# Nanobody variants against a Leptospira wolffii copper chaperone

Target, the copper chaperone or one domain of it: MYELILEGMTCSHCAKTVEKAVLSAEPSSKPSVDLDTQKVTVDNGDIEKISQAIEDSGYSVVSTRKL

Starting nanobody (both chains numbered sequentially): QVQLQESGGGLEQPGGSLRLSCATSGVTGEIFNIGWYRQAPGKQRELVATFAHGVTAIYADFVEGRFTISRDNAKNTVYLQMNGLRPEDTAVYYCHAIIDDDEADELYHYWGQGTQVTVSS

In silico complex, binder last:
């Protein structure tokens, strides 16, 4: 399980955009987005592909860690 | 209102086959993902197979080529053909959809009521 801390999730539909990006990169993953903490958790997948997909959608990935 | 209706479950012997159906209605956006999960007693719900956005079918490793997901868009129905059934496949099988409604700020997750599959030993 990975935790990603993002920057730039400031709109009401940002969570949907990020969730779609993660699912497009890793379709078997279960992303969870928390706007209040700017965090995304993902149960599995290639963290580099996921990070790249999130950044391609317009959000910065500040850090990642394995939980 | 989105509705997912499963059917086709039942009792089978090891090595037998079943075909599950999931009829969808009330969808007002894009189906982003649609497929099947299962939950055996005392276990967590787990992915079996799904059609994912931008890719073809994805299967869990335990499927081992025994199950095939398919769909008939004219009937708004997704199928799971289950062959080579084993006692460990005994579970409630759920249809799951992720809907991207253009007017919504979130992806919506819908689950069917489930259909029981029982494989005797």
């Amino acid at each position: 399980m990975y935790e990603l801390i993002l920057e730039g999730m400031t709109c009401s539909h940002c969570a949907k955009t990020v969730e779609k990006a993660v699912l497009s990169a890793e379709p078997s993953s279960k992303p969870s987005v928390d706007l209040d903490t700017q965090k995304v958790t993902v149960d599995n997948g290639d963290i580099e592909k996921i990070s790249q997909a999130i950044e391609d959608s317009g959000y910065s990935v500040v850090s990642t860690r394995k939980l | 209102q989105v509705q997912l209706q499963e059917s086709g479950g039942g009792l089978e012997q090891p090595g037998g086959s079943l075909r599950l159906s999931c009829a969808t209605s009330g969808v007002t956006g894009e189906i982003f993902n649609i497929g099947w999960y299962r939950q055996a007693p005392g276990k967590q719900r787990e992915l079996v197979a799904t059609f994912a956005h931008g890719v073809t079918a994805i299967y869990a490793d335990f499927v081992e080529g025994r199950f095939t997901i398919s769909r008939d868009n004219a009937k708004n129905t997704v199928y799971l053909q289950m062959n080579g059934l084993r006692p460990e496949d005994t579970a409630v099988y759920y249809c799951h959809a992720i809907i991207d409604d253009d007017e919504a700020d979130e992806l919506y997750h819908y689950w069917g009521q489930g259909t029981q599959v029982t494989v005797s030993s």

All structures and binding outcomes here are predictions, with no laboratory measurement behind them.

## A52->G + D100->Y + L107->Y

This variant was a poorer predicted binder than the start and had no reliable pose. Originally, CDR2's A52 rested against target P27. In CDR3, D100 formed salt bridges with target K16 and K20, and L107 lay against those lysines and E19. Losing the charge pairing or crowding this helix may have hurt.

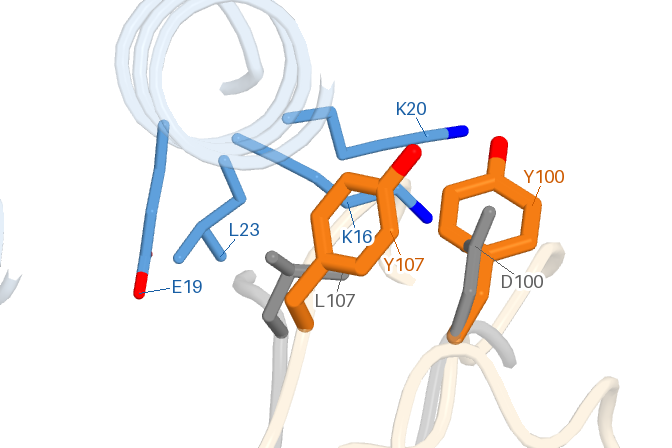
L107->Y and D100->Y overlaid on the earlier pose near target K16, E19 and K20, with old side chains gray, new ones orange and target residues blue. Each close-up shows one of several predicted models, with close polar atoms joined by dashes; the text counts only contacts that most of the models share.

## V55->I + D100->N + D102->F + L107->F

The modelled interaction got weaker, and its geometry was uncertain. Binder V55 and D102 had made no steady contact. Asparagine kept D100's size but not the charge that complemented the target lysines, while phenylalanine enlarged position 107.

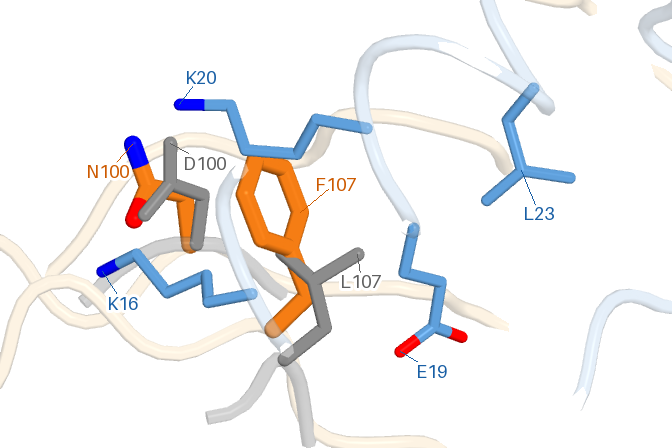
L107->F and D100->N overlaid on the earlier pose near target K16, E19 and K20.

## F32->L + D101->Y + E106->I

These substitutions were predicted to be harmful, leaving no dependable pose. CDR1's F32 had covered target K20 and L23, a surface that leucine might fill less well. Binder D101 had hydrogen-bonded to target K16 through its backbone, and E106 had only grazed that lysine.

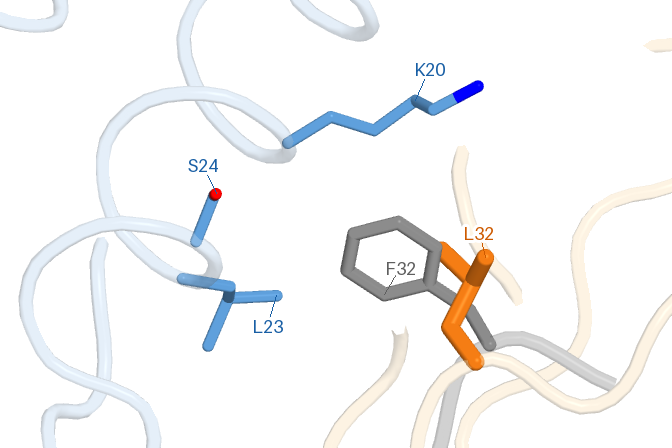
F32->L beside target K20, L23 and S24.

## D100->L + D101->E + E106->V + L107->Y

The variant was inferior to the start by the score and could not be placed reliably. Leucine cannot form binder D100's salt bridges, and retaining an acid at 101 did not rescue the combination.

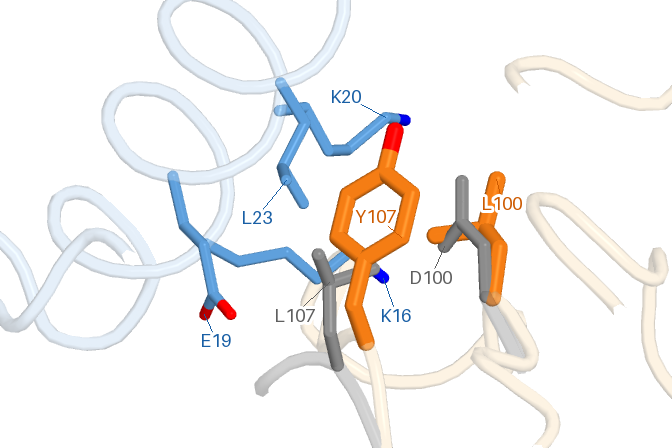
L107->Y and D100->L overlaid on the earlier pose near target K16, E19 and K20.

## F32->L + I98->L + L107->I

Predicted binding weakened, with no trustworthy pose. Binder F32 and L107 had lain along the target helix, and CDR3's I98 had brushed target L23. All three positions stayed hydrophobic, suggesting that shape mattered too.

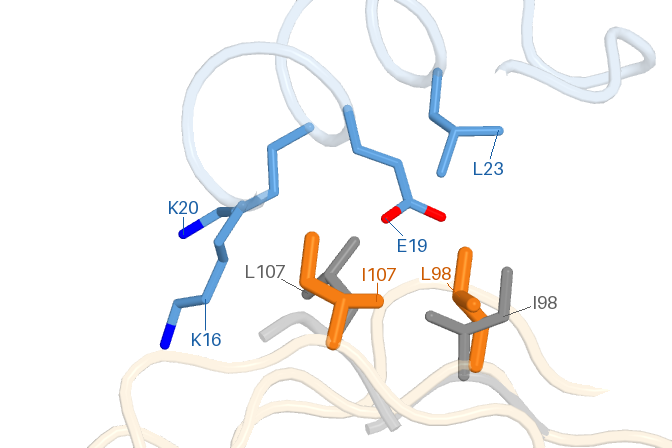
L107->I and I98->L overlaid on the earlier pose near target K16, E19, K20 and L23.

## F32->L + I58->L + D101->N + L107->F

This was a poorer predicted binder, and its placement was unresolved. The substitutions altered CDR2's I58, which had touched target P27, along with three residues that met the helix. None could be blamed individually.

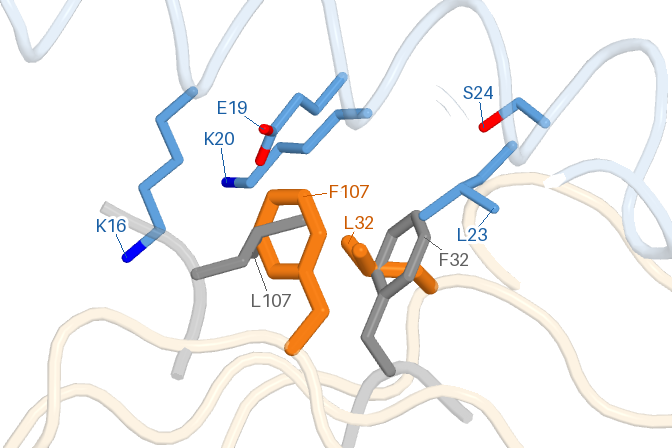
L107->F and F32->L beside target K16, E19, K20 and L23.

## N33->D + D101->E + D105->S + L107->V

The combination was predicted to be harmful and gave no credible pose. Binder N33 had just reached target P27, and D105 had hydrogen-bonded to target S12. The shorter serine might have missed that partner, while valine offered the helix less surface than leucine.

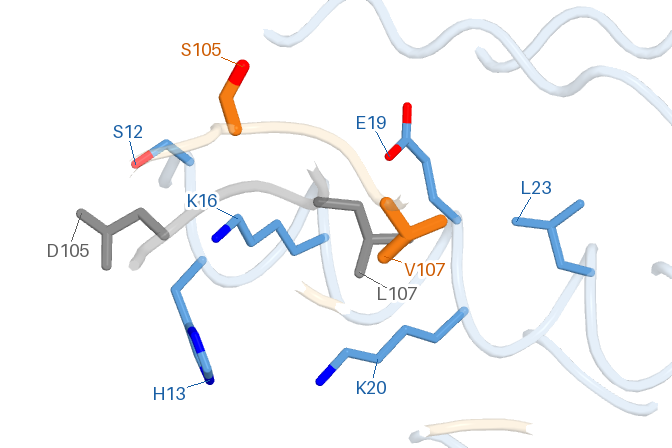
L107->V and D105->S beside target S12, K16, E19 and K20.

## N33->Y + V55->G + D105->Q + E106->F

The modelled interaction got much stronger, making this the best design so far. Where N33 had scarcely met target P27, Y33 lay against P27 and L23 and hydrogen-bonded to the L23 backbone. Binder F106 reached target A15, E19 and V33, replacing a marginal contact and removing an acid near the acidic E19. Position 105 traded its target S12 contacts for a bond between its backbone and that of K16. Position 55 still made no steady contact.

Elsewhere, binder L107 gained a backbone hydrogen bond to target E19, while H109 lost its bond to E19 and A52 left P27. The two new rings plausibly helped by burying nonpolar surface, though neither was tested alone.

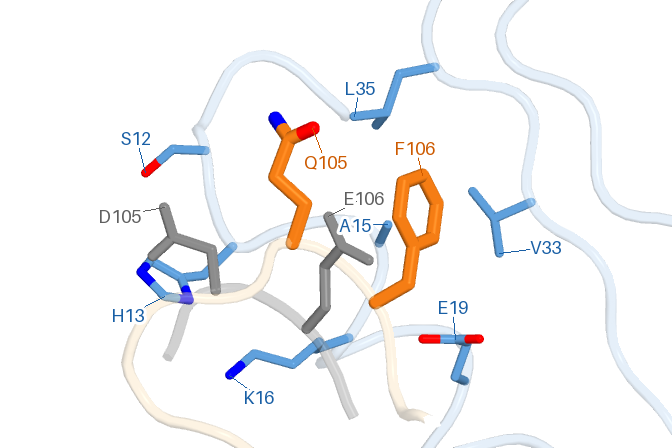
D105->Q and E106->F beside target S12, A15, K16, E19 and V33.

## Y33->I + A104->R + L107->E

This variant was far inferior by the score to the best design so far, with no settled pose. Isoleucine lacked binder Y33's ring and hydroxyl. Arginine brought positive charge to 104, whose backbone had bonded to target K16, and glutamate replaced the hydrophobic L107 beside target E19. Either new charge could have been repelled.

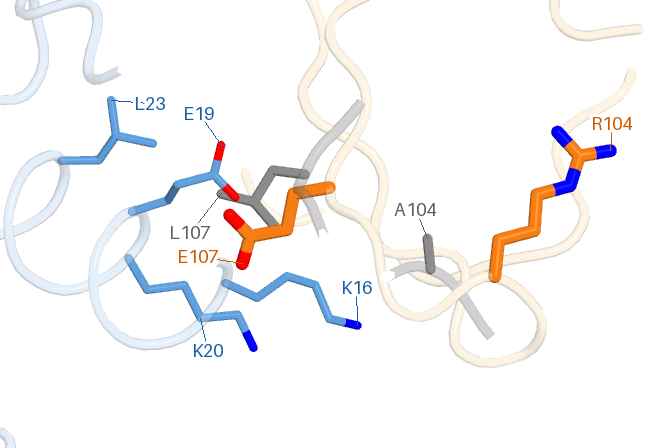
L107->E and A104->R overlaid on the earlier pose near target K16, E19 and K20.

## Y33->N + Q105->D + F106->L

Predicted binding became much weaker, and the pose uncertain. Binder positions 33 and 105 reverted to their starting residues, and leucine replaced the ring against target A15, E19 and V33. This fitted a role for the aromatics without separating them from Q105.

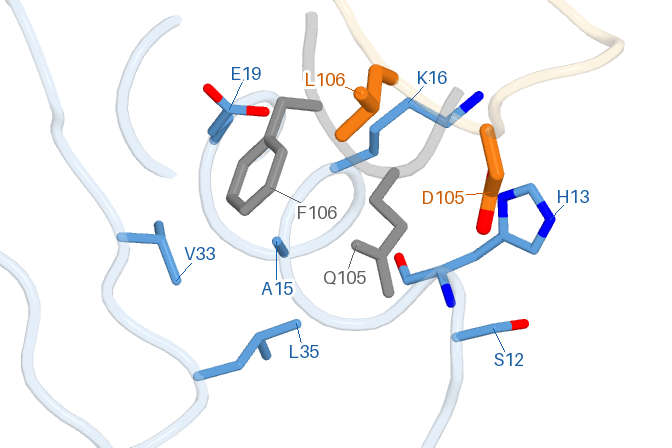
F106->L and Q105->D overlaid on the earlier pose near target A15, K16, E19 and V33.

## E30->S

This single substitution was predicted to be very harmful, leaving no reliable pose. CDR1's E30 had made no steady target contact, so the contacts did not explain the loss. An effect on loop shape or long-range attraction was possible.

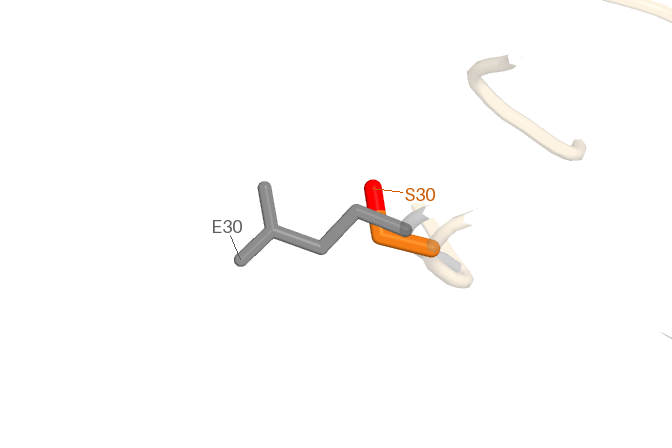
E30->S, with no target residue close enough to draw.

## I58->F + I98->W + D100->Q + Q105->W

The variant was a much poorer predicted binder and could not be positioned with confidence. Large rings replaced binder I58 at target P27, I98 (by now resting on L23) and Q105 at K16, possibly crowding the interface. Glutamine also removed the charge behind D100's salt bridges.

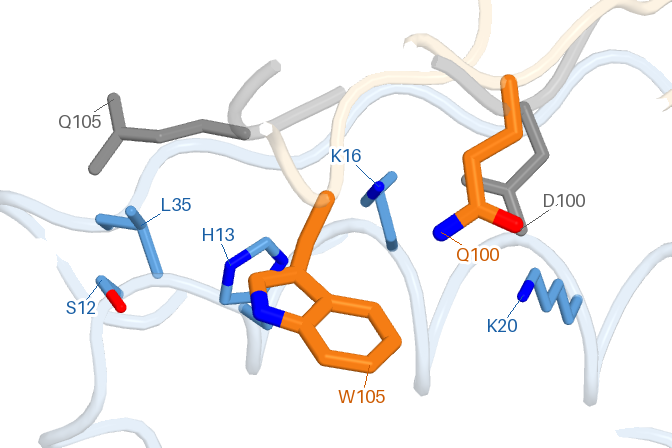
Q105->W and D100->Q overlaid on the earlier pose near target H13, K16, K20 and L35.

## I58->F

Alone, this substitution was predicted to be harmless but no real improvement, and it was not kept. Phenylalanine met target P27 as isoleucine had. The preceding loss therefore probably involved the other three substitutions.

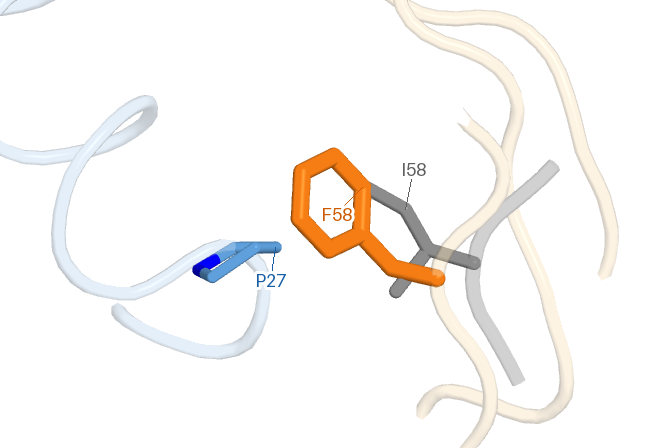
I58->F beside target P27.

## Y108->E

This substitution was predicted to be helpful and gave the new best design so far. Neither residue at this CDR3 position touched the target steadily. However, binder D100 gained side-by-side contact with target K16, and Q105 reached target L35 while losing its backbone bond to K16. The benefit may have come indirectly, through a shift in the loop.

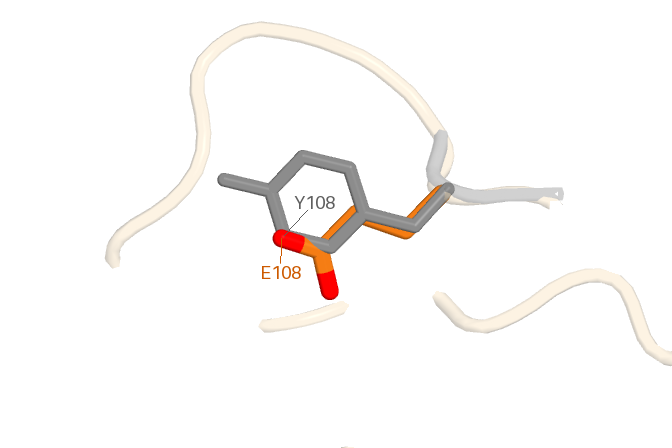
Y108->E, with no target residue near enough to show.

## G29->S + H53->K + G54->D

The resulting variant was a better predicted binder, and all three substitutions were carried forward. None of these CDR1 and CDR2 positions contacted the target steadily before or after, although binder Q105 regained its backbone bond to target K16. Replacing two glycines might have stiffened the loops, but the contacts left the cause open.

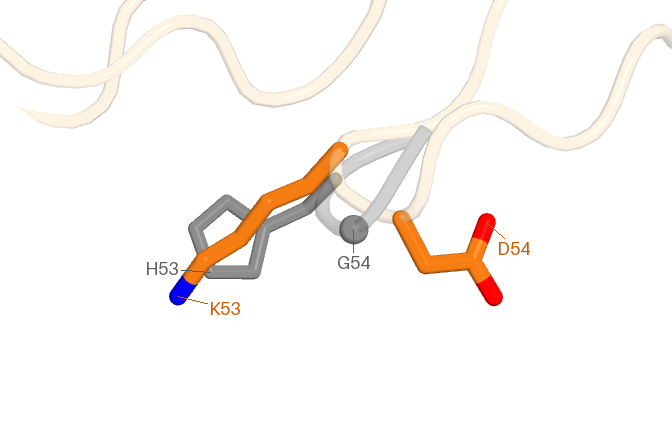
H53->K and G54->D, with no target residue within drawing range.

## L107->I

The modelled interaction got much weaker, so leucine stayed. Isoleucine kept the contacts with target K16, E19 and K20 and the backbone bond to E19, so no missing partner explained the drop. Its branch nearer the backbone may have fitted less well or strained CDR3.

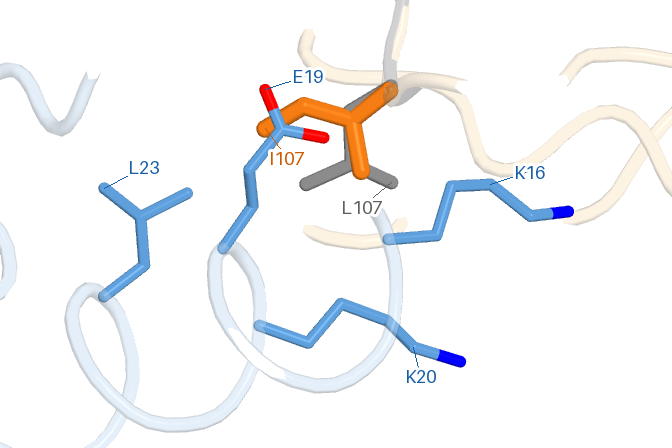
L107->I beside target K16, E19, K20 and L23.

## A104->S

This substitution was predicted to be about neutral and was not adopted. Binder A104's backbone had by now bonded to both target H13 and K16. Serine kept only the K16 bond, suggesting that the H13 bond mattered little.

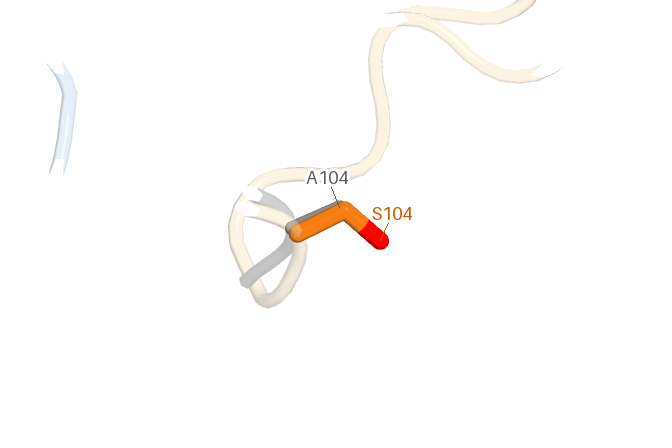
A104->S, with no target residue drawn nearby.

## What the predictions favor

The best design overall carried G29->S + N33->Y + H53->K + G54->D + V55->G + D105->Q + E106->F + Y108->E. It was a far better predicted binder than the start, with a confidently modelled interface.

Final sequence: QVQLQESGGGLEQPGGSLRLSCATSGVTSEIFYIGWYRQAPGKQRELVATFAKDGTAIYADFVEGRFTISRDNAKNTVYLQMNGLRPEDTAVYYCHAIIDDDEAQFLEHYWGQGTQVTVSS

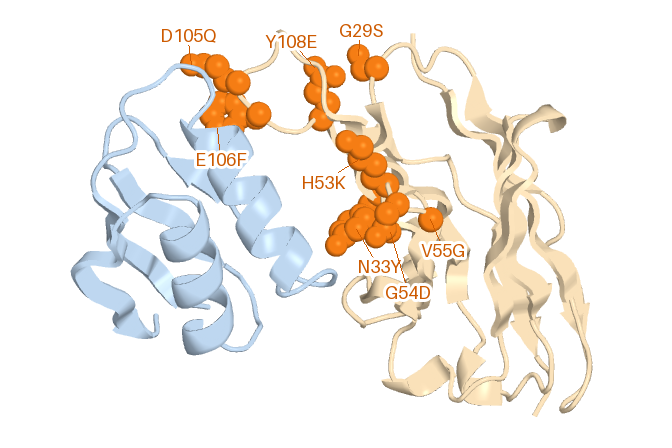
The final complex, with the target pale blue, the binder pale orange and side chains differing from the start as orange spheres.

The predictions favor a binder that covers the target helix from A15 to L23. CDR3 supplies an acid at 100 for target K16 and K20, leucine at 107 across K16, E19 and K20, and an aromatic at 106 against A15, E19 and V33. The backbone at binder positions 101, 102, 104, 105 and 107 hydrogen-bonds to target H13, K16 or E19, so loop shape probably matters as well.

Binder F32, Y33 and I98 provide hydrophobic cover for target L23, with Y33 also bonding to its backbone. Framework L47 and either isoleucine or phenylalanine at 58 meet target P27. Outside the contacts, the predictions favor glutamate at both 30 and 108.

The clearest substitutions to avoid are L107->I and E30->S, each predicted to be very harmful alone. Neutralizing D100, shrinking the rings at 32, 33 or 106, and putting other residues at 107 also accompanied predicted losses, but only in combinations, so those warnings are less certain.